Our target is UPF0102 protein AA931_03390, from Bacillota.

Target sequence: MSKGAYYEEAACQYLTARGLVLLERNYRTQGGEIDLVMRDGATLVFVEVKFRSTLTYGHPLEAVSPVKQRRLKRTALFYLAQTNCCYDAVRFDVLGITKMGQTMKFLWVKGAFE

Our first template is a minibinder of 84 residues: SRRERRRRAVRKFERLSRRLSRIRDAARIGRILERAYREDGDLEYYADLLLTALGAAIEAAGSEADALERFFNIMRLLLKRAQR

Here is the predicted structure of the unmutated complex.
């Protein structure tokens, strides 16, 4: 299992334990990808998973650059075009994962950008 | 080239708009672009996003009516800043 796949699985487990429902993993288009597509009730949630091998608490790890935000929105657009479900809202979340020895620390930023 | 892709997308947008009872749909699209320009000043970005949404909706749809529904659903969910 690649390092990215390992942390992505951990992210999925963390978020599902907190009430989100997984819809798709590693959604890809020609112009970008989304790590996790999930549902929080009637809200469709696009999750960017970030991991670090060093401590990053309090750092703007959660910040997604304007260029990346536009790329994620464009990628989410293709996902939305393929679905016929009626969602009330869309949300973009960031889940930061820091490995600290034998444990993982999670920082979940709901609605990291609009 | 980027310029040529943009022109093709604009032509596609214009054709679809004509087929969708133009007056109501054109006004709605115009309001979204005007709001986006006032808030961000990046009309080119929002025009590209709308054209991409239209193309994606056409690709996914089984009918013209379905394409319209997908297109406006994308606009409603992803461009809410522009619609406020």
């Amino acid at each position: 299992m690649s390092k990215g796949a390992y942390y992505e699985e951990a992210a999925c487990q963390y978020l599902t334990a907190r009430g989100l429902v997984l819809l798709e993993r590693n959604y890809r288009t020609q112009g970008g990808e989304i790590d996790l597509v999930m549902r929080d009730g009637a809200t469709l949630v696009f999750v960017e998973v970030k991991f670090r091998s060093t401590l990053t608490y309090g750092h703007p790890l959660e910040a997604v650059s304007p260029v990346k935000q536009r790329r994620l929105k464009r990628t989410a657009l293709f996902y939305l075009a393929q679905t016929n479900c009626c969602y009330d809202a869309v949300r973009f979340d960031v889940l930061g994962i820091t490995k600290m020895g034998q444990t993982m620390k999670f920082l979940w930023v709901k609605g990291a950008f609009e | 080239s980027r310029r040529e892709r943009r022109r093709r997308a604009v032509r596609k947008f214009e054709r679809l708009s004509r087929r969708l009872s133009r007056i109501r749909d054109a006004a709605r699209i115009g309001r979204i672009l005007e709001r986006a320009y006032r808030e961000d000043g990046d009309l080119e970005y929002y025009a590209d996003l709308l054209l991409t949404a239209l193309g994606a909706a056409i690709e996914a749809a089984g009918s013209e009516a379905d394409a319209l529904e997908r297109f406006f659903n994308i606009m409603r969910l992803l461009l809410k800043r522009a619609q406020r």

Every structure and every effect on binding in what follows is computed, by a model that judges the modelled interface, and none of it is measured.

## G62S

We begin in a loop of the binder, with the single substitution G62S. Predicted affinity is essentially unchanged, so the template stays as it is. Neither the glycine nor the serine makes a steady contact with the target. Serine adds only a small polar group, and out here it probably has nothing on the target to meet.

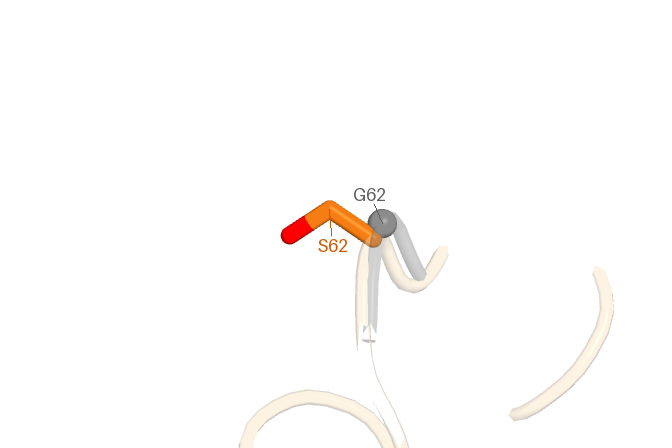
G62S in close-up, with the old side chain in gray and the new one in orange; target residues would be blue, but none is close enough to be drawn. Throughout, dashed lines are the polar contacts of just the one model drawn; the discussion ignores those that don't recur across predictions.

## A53R with K80A

The next mutant carries two substitutions, A53R on helix 3 and K80A on helix 4. Predicted affinity is far lower, and the template is kept. In the template, the binder's A53 rests against the target's L77, while K80 only grazes V90. The model finds no arrangement of the mutant that it trusts, so there are no new contacts to read. One plausible reason is that a long, charged arginine is a poor replacement for a small alanine beside a leucine, but the pair doesn't tell us which substitution does the damage.

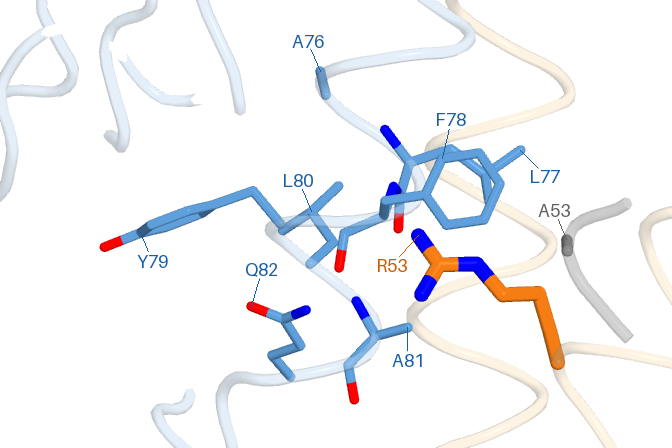
A53R laid onto the earlier design's pose, near the target's L77, F78 and A81.

## L77N

Now a single substitution on helix 4, L77N. It is expected to reduce affinity greatly, and we return to the template. The binder's L77 sits against three target residues, L80, A89 and V90, all of them nonpolar. With asparagine in its place, the model no longer settles on a confident pose. The likely problem is polarity: asparagine's amide gains little from such greasy neighbours.

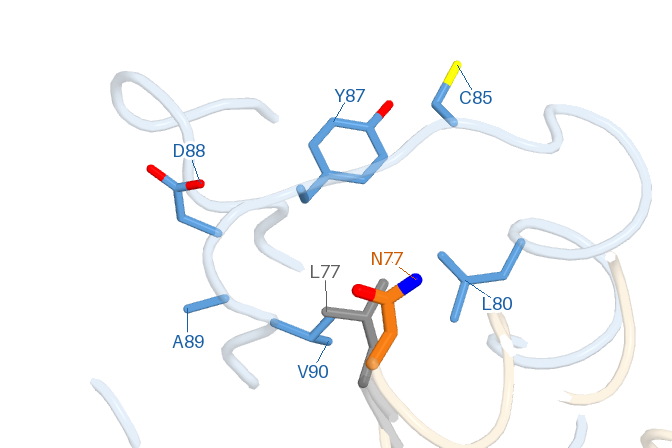
L77N in close-up, with the target's L80, A89 and V90 among the residues drawn.

## A53R with K80R

Here A53R comes back, this time beside K80R. Predicted affinity is again far lower, and the template stands. Once more the contact between the binder's A53 and the target's L77 has no trustworthy replacement, because the modelled complex is uncertain. Position 80 keeps its positive charge in this mutant, yet the drop is just as severe. That makes A53R the likelier culprit in both pairs, although it is never tried alone.

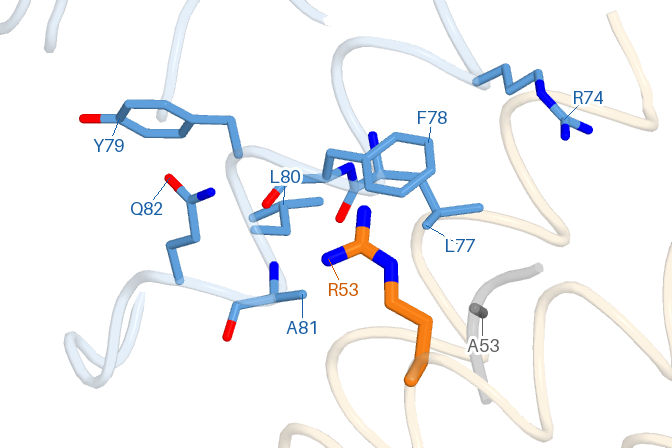
A53R laid onto the earlier design's pose, with the target's R74, L77 and F78 among the residues drawn.

## Y45D

We move to the start of the binder's helix 3 for Y45D, tried alone. Predicted affinity is lower, and the template is unchanged. Y45 lies against the target's R70. The new aspartate stays there and forms a salt bridge with that arginine, which sounds like a gain. But the binder's D42 loses its own salt bridge with the same R70, and L49 lets go of the target's L77. It seems that one charge pair simply replaces another, while the aromatic ring is gone.

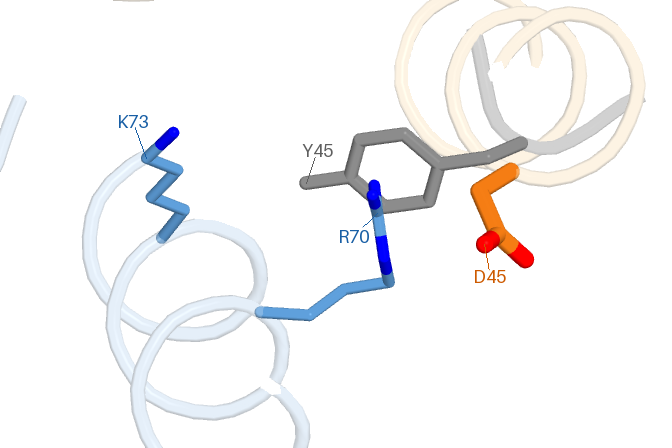
Y45D in close-up, beside the target's R70 and K73.

## L77A

Back to position 77 on helix 4, now with L77A. Predicted affinity is far lower, and the template remains in place. The leucine's contacts with the target's L80, A89 and V90 are again at stake, and again the model offers no confident pose. Alanine is nonpolar, so polarity can't be the complaint this time. Size probably is: alanine is too short to fill the space that leucine fills.

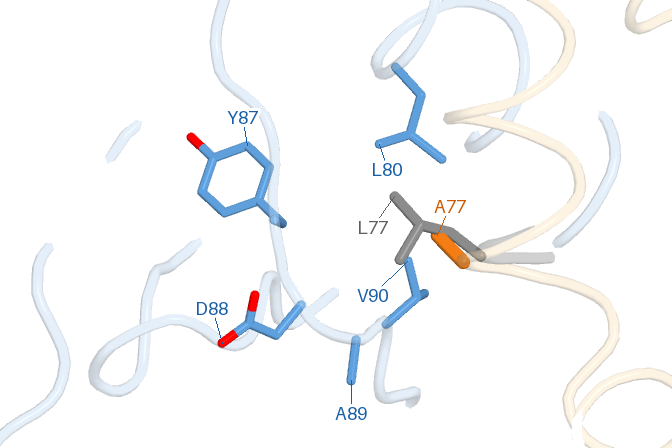
L77A in close-up, with the target's L80, A89 and V90 among the residues drawn.

## E44R with A65R

This mutant places two arginines on the binder, E44R on helix 3 and A65R on helix 4. Predicted affinity is higher, so both substitutions are carried forward into a new template. Curiously, neither position has a steady target contact before or after. The changes appear elsewhere. Y45 gains H-bonds to the target's K73 and to the backbone of E114, and A60 now touches Q82. Meanwhile Y45 leaves R70, and the salt bridges from D42 to R70 and from D48 to R74 disappear. These contacts don't clearly explain the gain, and we can't divide the credit between the two arginines.

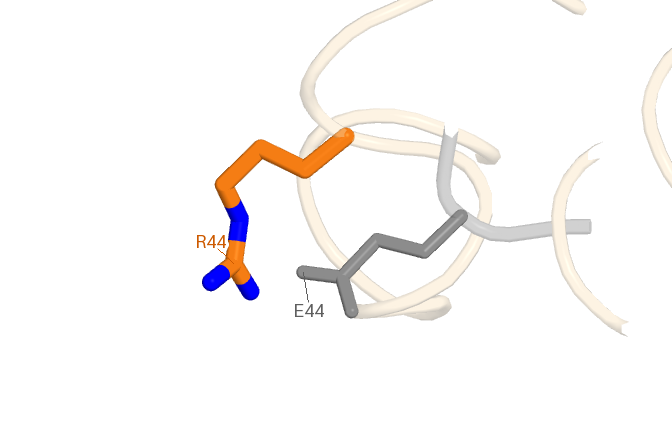
E44R, with the old binder laid onto the new pose; no target residue is close enough to be drawn.

## T52L with A56W

On that new template we try two neighbours on helix 3, T52L and A56W. The pair is expected to reduce affinity greatly, and it is dropped. T52 has an H-bond to the target's R74 and also touches L77; the leucine keeps only a packing contact with R74. Tryptophan at 56 does reach the target's L77 as well as F78, but Y45 loses its H-bond to the backbone of E114. Leucine can't replace threonine's H-bond, which may be part of the cost. How much belongs to the bulky tryptophan is left open.

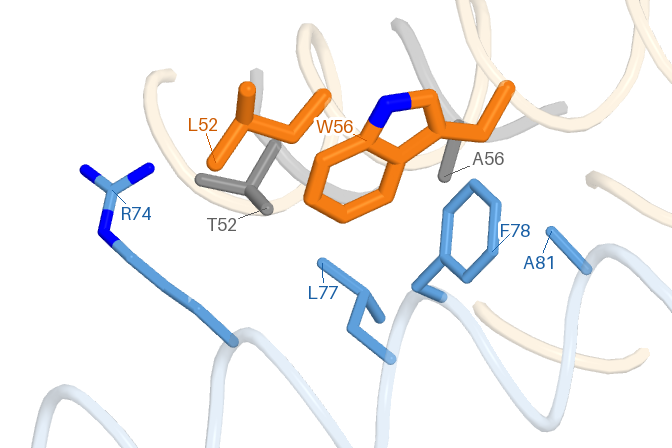
T52L and A56W in close-up, near the target's R74, L77 and F78.

## R81L

Near the end of helix 4 we make one substitution, R81L. Predicted affinity is higher, and L81 joins the template. The arginine had H-bonds to the backbone of the target's F113 and E114, and packed on F92 and E114. Leucine gives up those H-bonds but rests on V90, F92 and E114. Around it, Y45 returns to the target's R70, D48 regains its salt bridge with R74, and L49 meets K73, while a few lighter contacts are lost. A nonpolar side chain probably suits V90 and F92 better than a charged one.

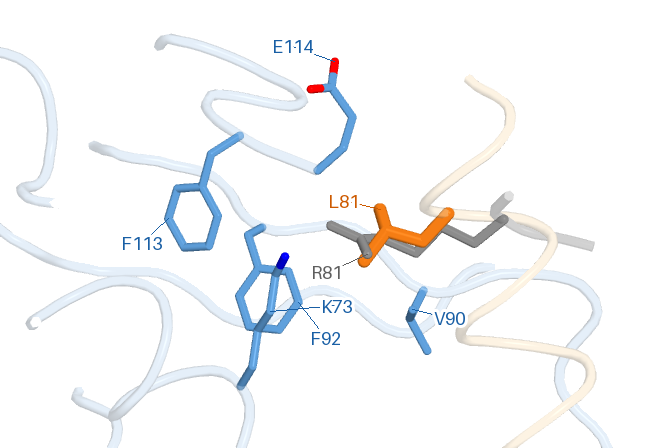
R81L in close-up, with the target's V90, F92 and E114 among the residues drawn.

## R76F with L78Y

Two more substitutions on helix 4 come together, R76F and L78Y. Predicted affinity is lower, and we keep the template with L81. R76 makes an H-bond to the backbone of the target's Y87, and F76 finds no steady contact at all. Y78 still touches the target's L77 and adds L80. Nearby, N73 loses its H-bond to the backbone of C85, and K80 loses A89. Phenylalanine has no polar group to take over from the arginine, a likely part of the loss, though the two substitutions aren't separated.

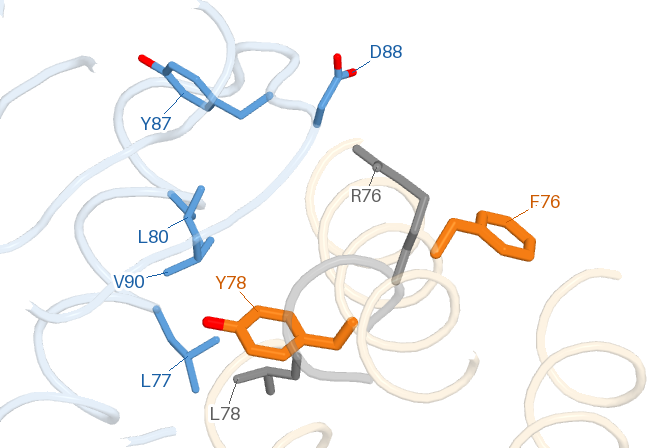
R76F and L78Y in close-up, with the target's L77, L80 and Y87 among the residues drawn.

## Y45D with L81Q

Y45D returns, now paired with L81Q. The mutant's predicted affinity is lower, and the template doesn't change. In the template, Y45 packs on the target's R70 and has an H-bond to K73; D45 only brushes R70. Q81 still lies near V90, F92, F113 and E114, but all of those contacts are faint. A new H-bond from the binder's R70 to the backbone of Q82 doesn't make up the difference. Glutamine's polarity may suit V90 and F92 poorly, but Y45D already lowered the prediction by itself, so the share due to L81Q is unknown.

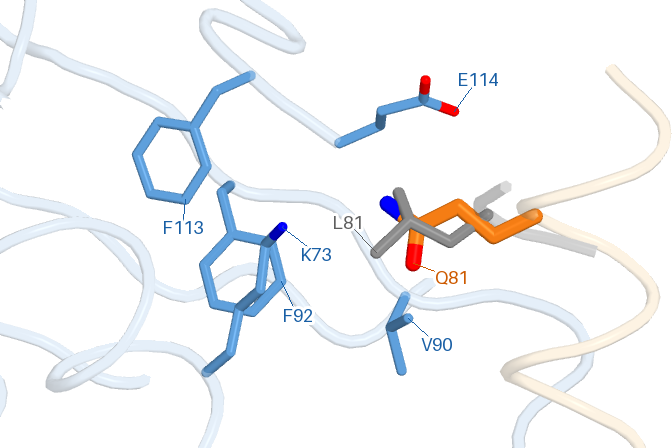
L81Q in close-up, with the target's V90, F92 and E114 among the residues drawn.

## I74Y

At the middle of helix 4 we test I74Y alone. Predicted affinity is far lower, and the isoleucine stays in the template. I74 sits on the target's L80 and A81. Tyrosine touches both, adds L77 and even gains an H-bond to that residue's backbone. Yet the whole pose shifts, and on helix 3 Y45 loses R70 and K73 while L49 loses K73. Tyrosine is larger than isoleucine, and the binder probably has to move to make room for it.

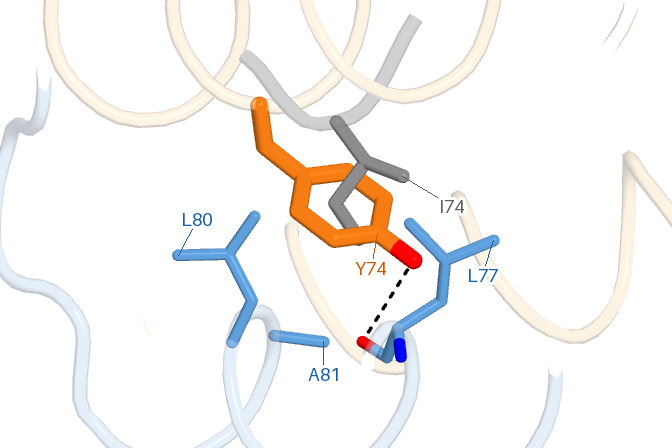
I74Y in close-up, beside the target's L77, L80 and A81.

## R6H

Helix 1 gets its first substitution, R6H. Predicted affinity is about the same, so the template is left alone. R6 does no more than skim the target's E114, and H6 has no steady contact. An arginine near a glutamate could matter in principle, but this one is probably too loosely placed to contribute much.

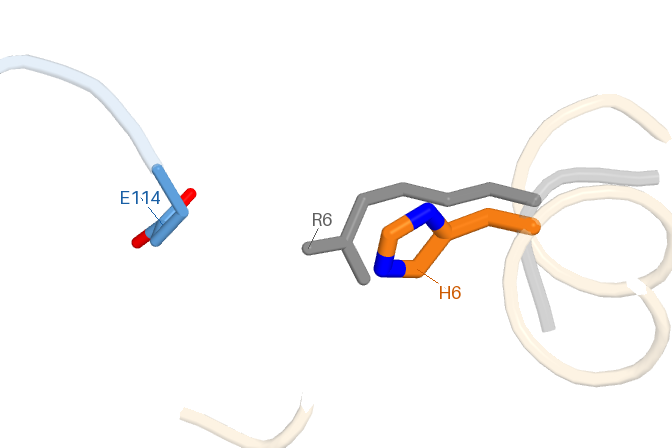
R6H in close-up, beside the target's E114.

## R6E with D48A

Position 6 appears again as R6E, joined by D48A on helix 3. Predicted affinity is lower, and the template holds. E6 loses the faint touch on the target's E114, and A48 loses the salt bridge that D48 makes with R74. Alanine has no charge to offer that arginine, so D48A is a reasonable suspect. Still, R6E also puts a negative charge near a glutamate, and the pair can't be untangled.

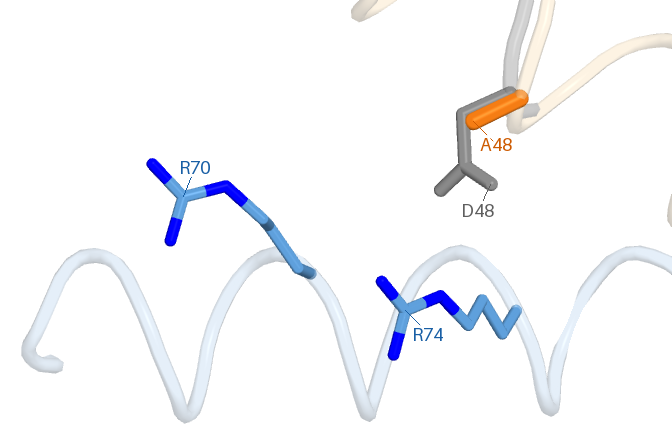
D48A in close-up, beside the target's R70 and R74.

## A56W with L81Y

A56W is back, this time with L81Y. Together they are expected to reduce affinity, and neither enters the template. W56 packs on the target's R74, L77 and F78, where alanine met only F78. Y81 gains an H-bond to the backbone of E114 and touches K73 and F92, but gives up V90. Several template contacts go too: Y45 with R70, L49 with K73, and T52 with F78. Perhaps the large tryptophan crowds its neighbours on helix 3, though that remains a guess while the two changes travel together.

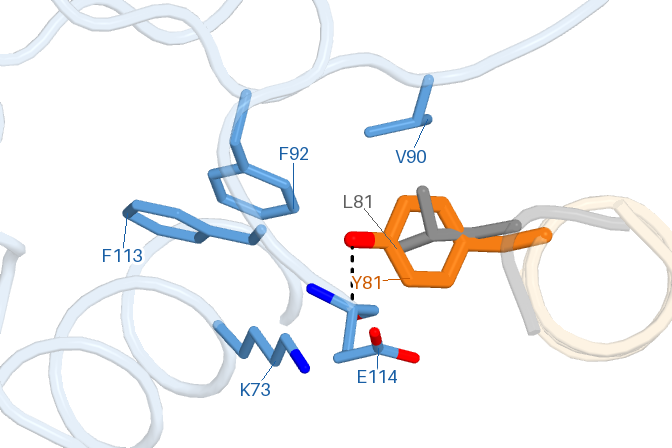
L81Y in close-up, with the target's K73, F92 and E114 among the residues drawn.

## D66G with R70K

Next come D66G and R70K, both on the binder's helix 4. Predicted affinity barely moves, and the template stays put. D66 only skirts the target's N84, and G66 has no steady contact. The binder's K70 keeps the H-bond to the backbone of A81, exchanging a packing contact with N84 for one with A81. N73 loses its H-bond to the backbone of C85. Lysine is positively charged and can form H-bonds, as arginine can, which probably explains how it stands in.

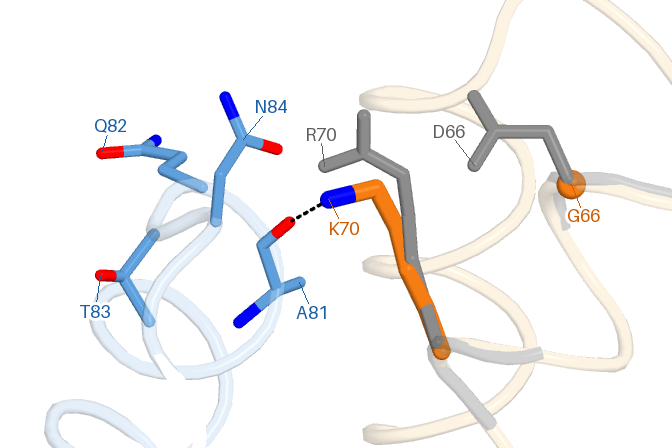
D66G and R70K in close-up, with the target's A81 and N84 among the residues drawn.

## A56V with A60H

Two alanines on helix 3 are enlarged, as A56V and A60H. Predicted affinity is lower, and both alanines remain in the template. V56 holds the target's F78 and adds A81; H60 packs on Q82, which A60 only grazed. The one listed loss is T52's contact with F78. On contacts alone this looks like a fair trade, so they don't fully explain the drop.

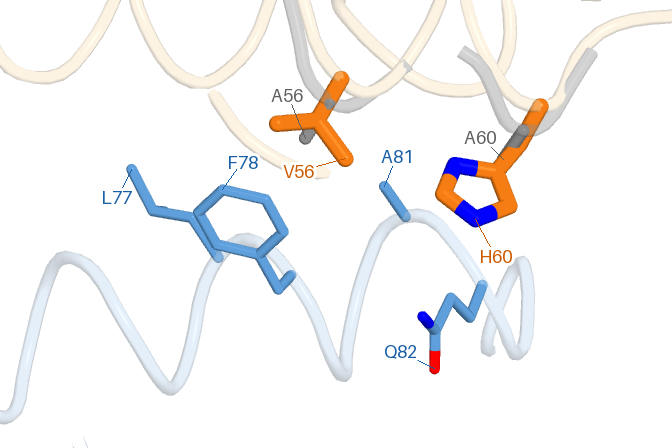
A56V and A60H in close-up, near the target's F78, A81 and Q82.

## A60V with L78F

Position 60 is changed once more, to A60V, alongside L78F on helix 4. Predicted affinity is about level with the template, which stays. V60 packs on the target's A81. F78 reaches K73, L77, L80 and F92, where leucine touched only L77, and A53 gains L77 too. Against this, N73 loses its H-bond to the backbone of C85. The extra nonpolar contact may be offset by that loss.

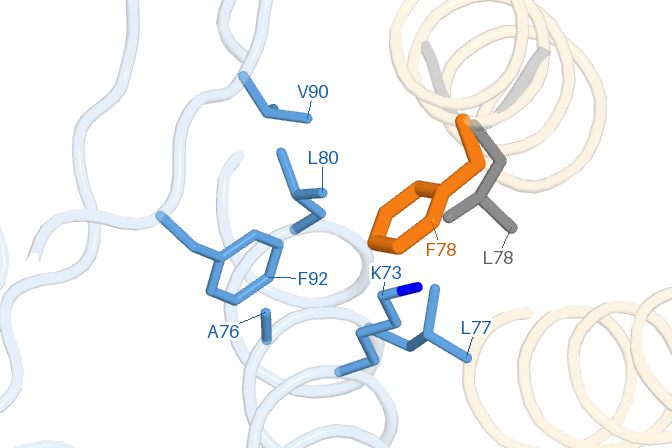
L78F in close-up, with the target's K73, L77, L80 and F92 among the residues drawn.

## L49F

On helix 3 we try L49F by itself. Predicted affinity hardly differs, and the leucine is retained. L49 packs on the target's K73 and L77; the phenylalanine keeps both and also covers R70 and R74. Both side chains are nonpolar and sizeable, which is probably why the model accepts either one.

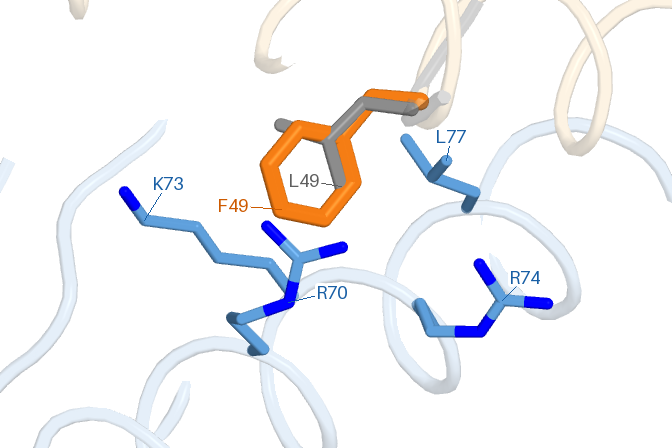
L49F in close-up, beside the target's R70, K73, R74 and L77.

## The final template

The best design is the template carrying E44R, A65R and R81L, and its predicted affinity is far higher than that of the starting design. The model is confident in its interface.

Final sequence: SRRERRRRAVRKFERLSRRLSRIRDAARIGRILERAYREDGDLRYYADLLLTALGAAIEAAGSERDALERFFNIMRLLLKLAQR

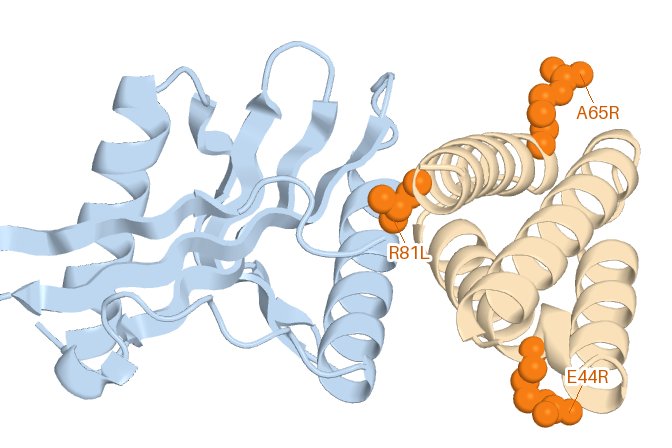
The whole final complex, with the target in pale blue, the binder in pale orange, and the side chains that differ from the start as orange spheres.

## What this target wants from a binder

The predictions favor two binder helices, 3 and 4, placed over a surface that is part greasy and part positively charged. On helix 4, position 77 carries much of the interface and needs a large nonpolar side chain, since both asparagine and alanine fail badly there in the model. Isoleucine suits position 74, and tyrosine is too much. At 81, leucine is preferred to arginine, facing the target's V90 and F92; glutamine and tyrosine look less promising, but each was tested only in company.

On helix 3, tyrosine at 45 is favored over aspartate, even though the target's R70 is close by. An acid at 48 is a sensible partner for the target's R74, with the caution that D48A came with R6E. Position 49 accepts leucine or phenylalanine. Small residues look safest at 53 and 56: every enlargement there accompanied a lower prediction, though always beside another substitution.

Polar side chains earn their place where they meet the target's backbone. The binder's R70 does so at A81, and lysine appears to serve as well. R76 does so at Y87, and is probably worth keeping.

Finally, contacts don't tell the whole story. E44R and A65R raise the prediction together without touching the target, while several mutants that add contacts gain nothing. What the predictions advise avoiding is polar or undersized residues at 77, extra bulk at 74, and, more tentatively, bulk or charge at the small positions of helix 3.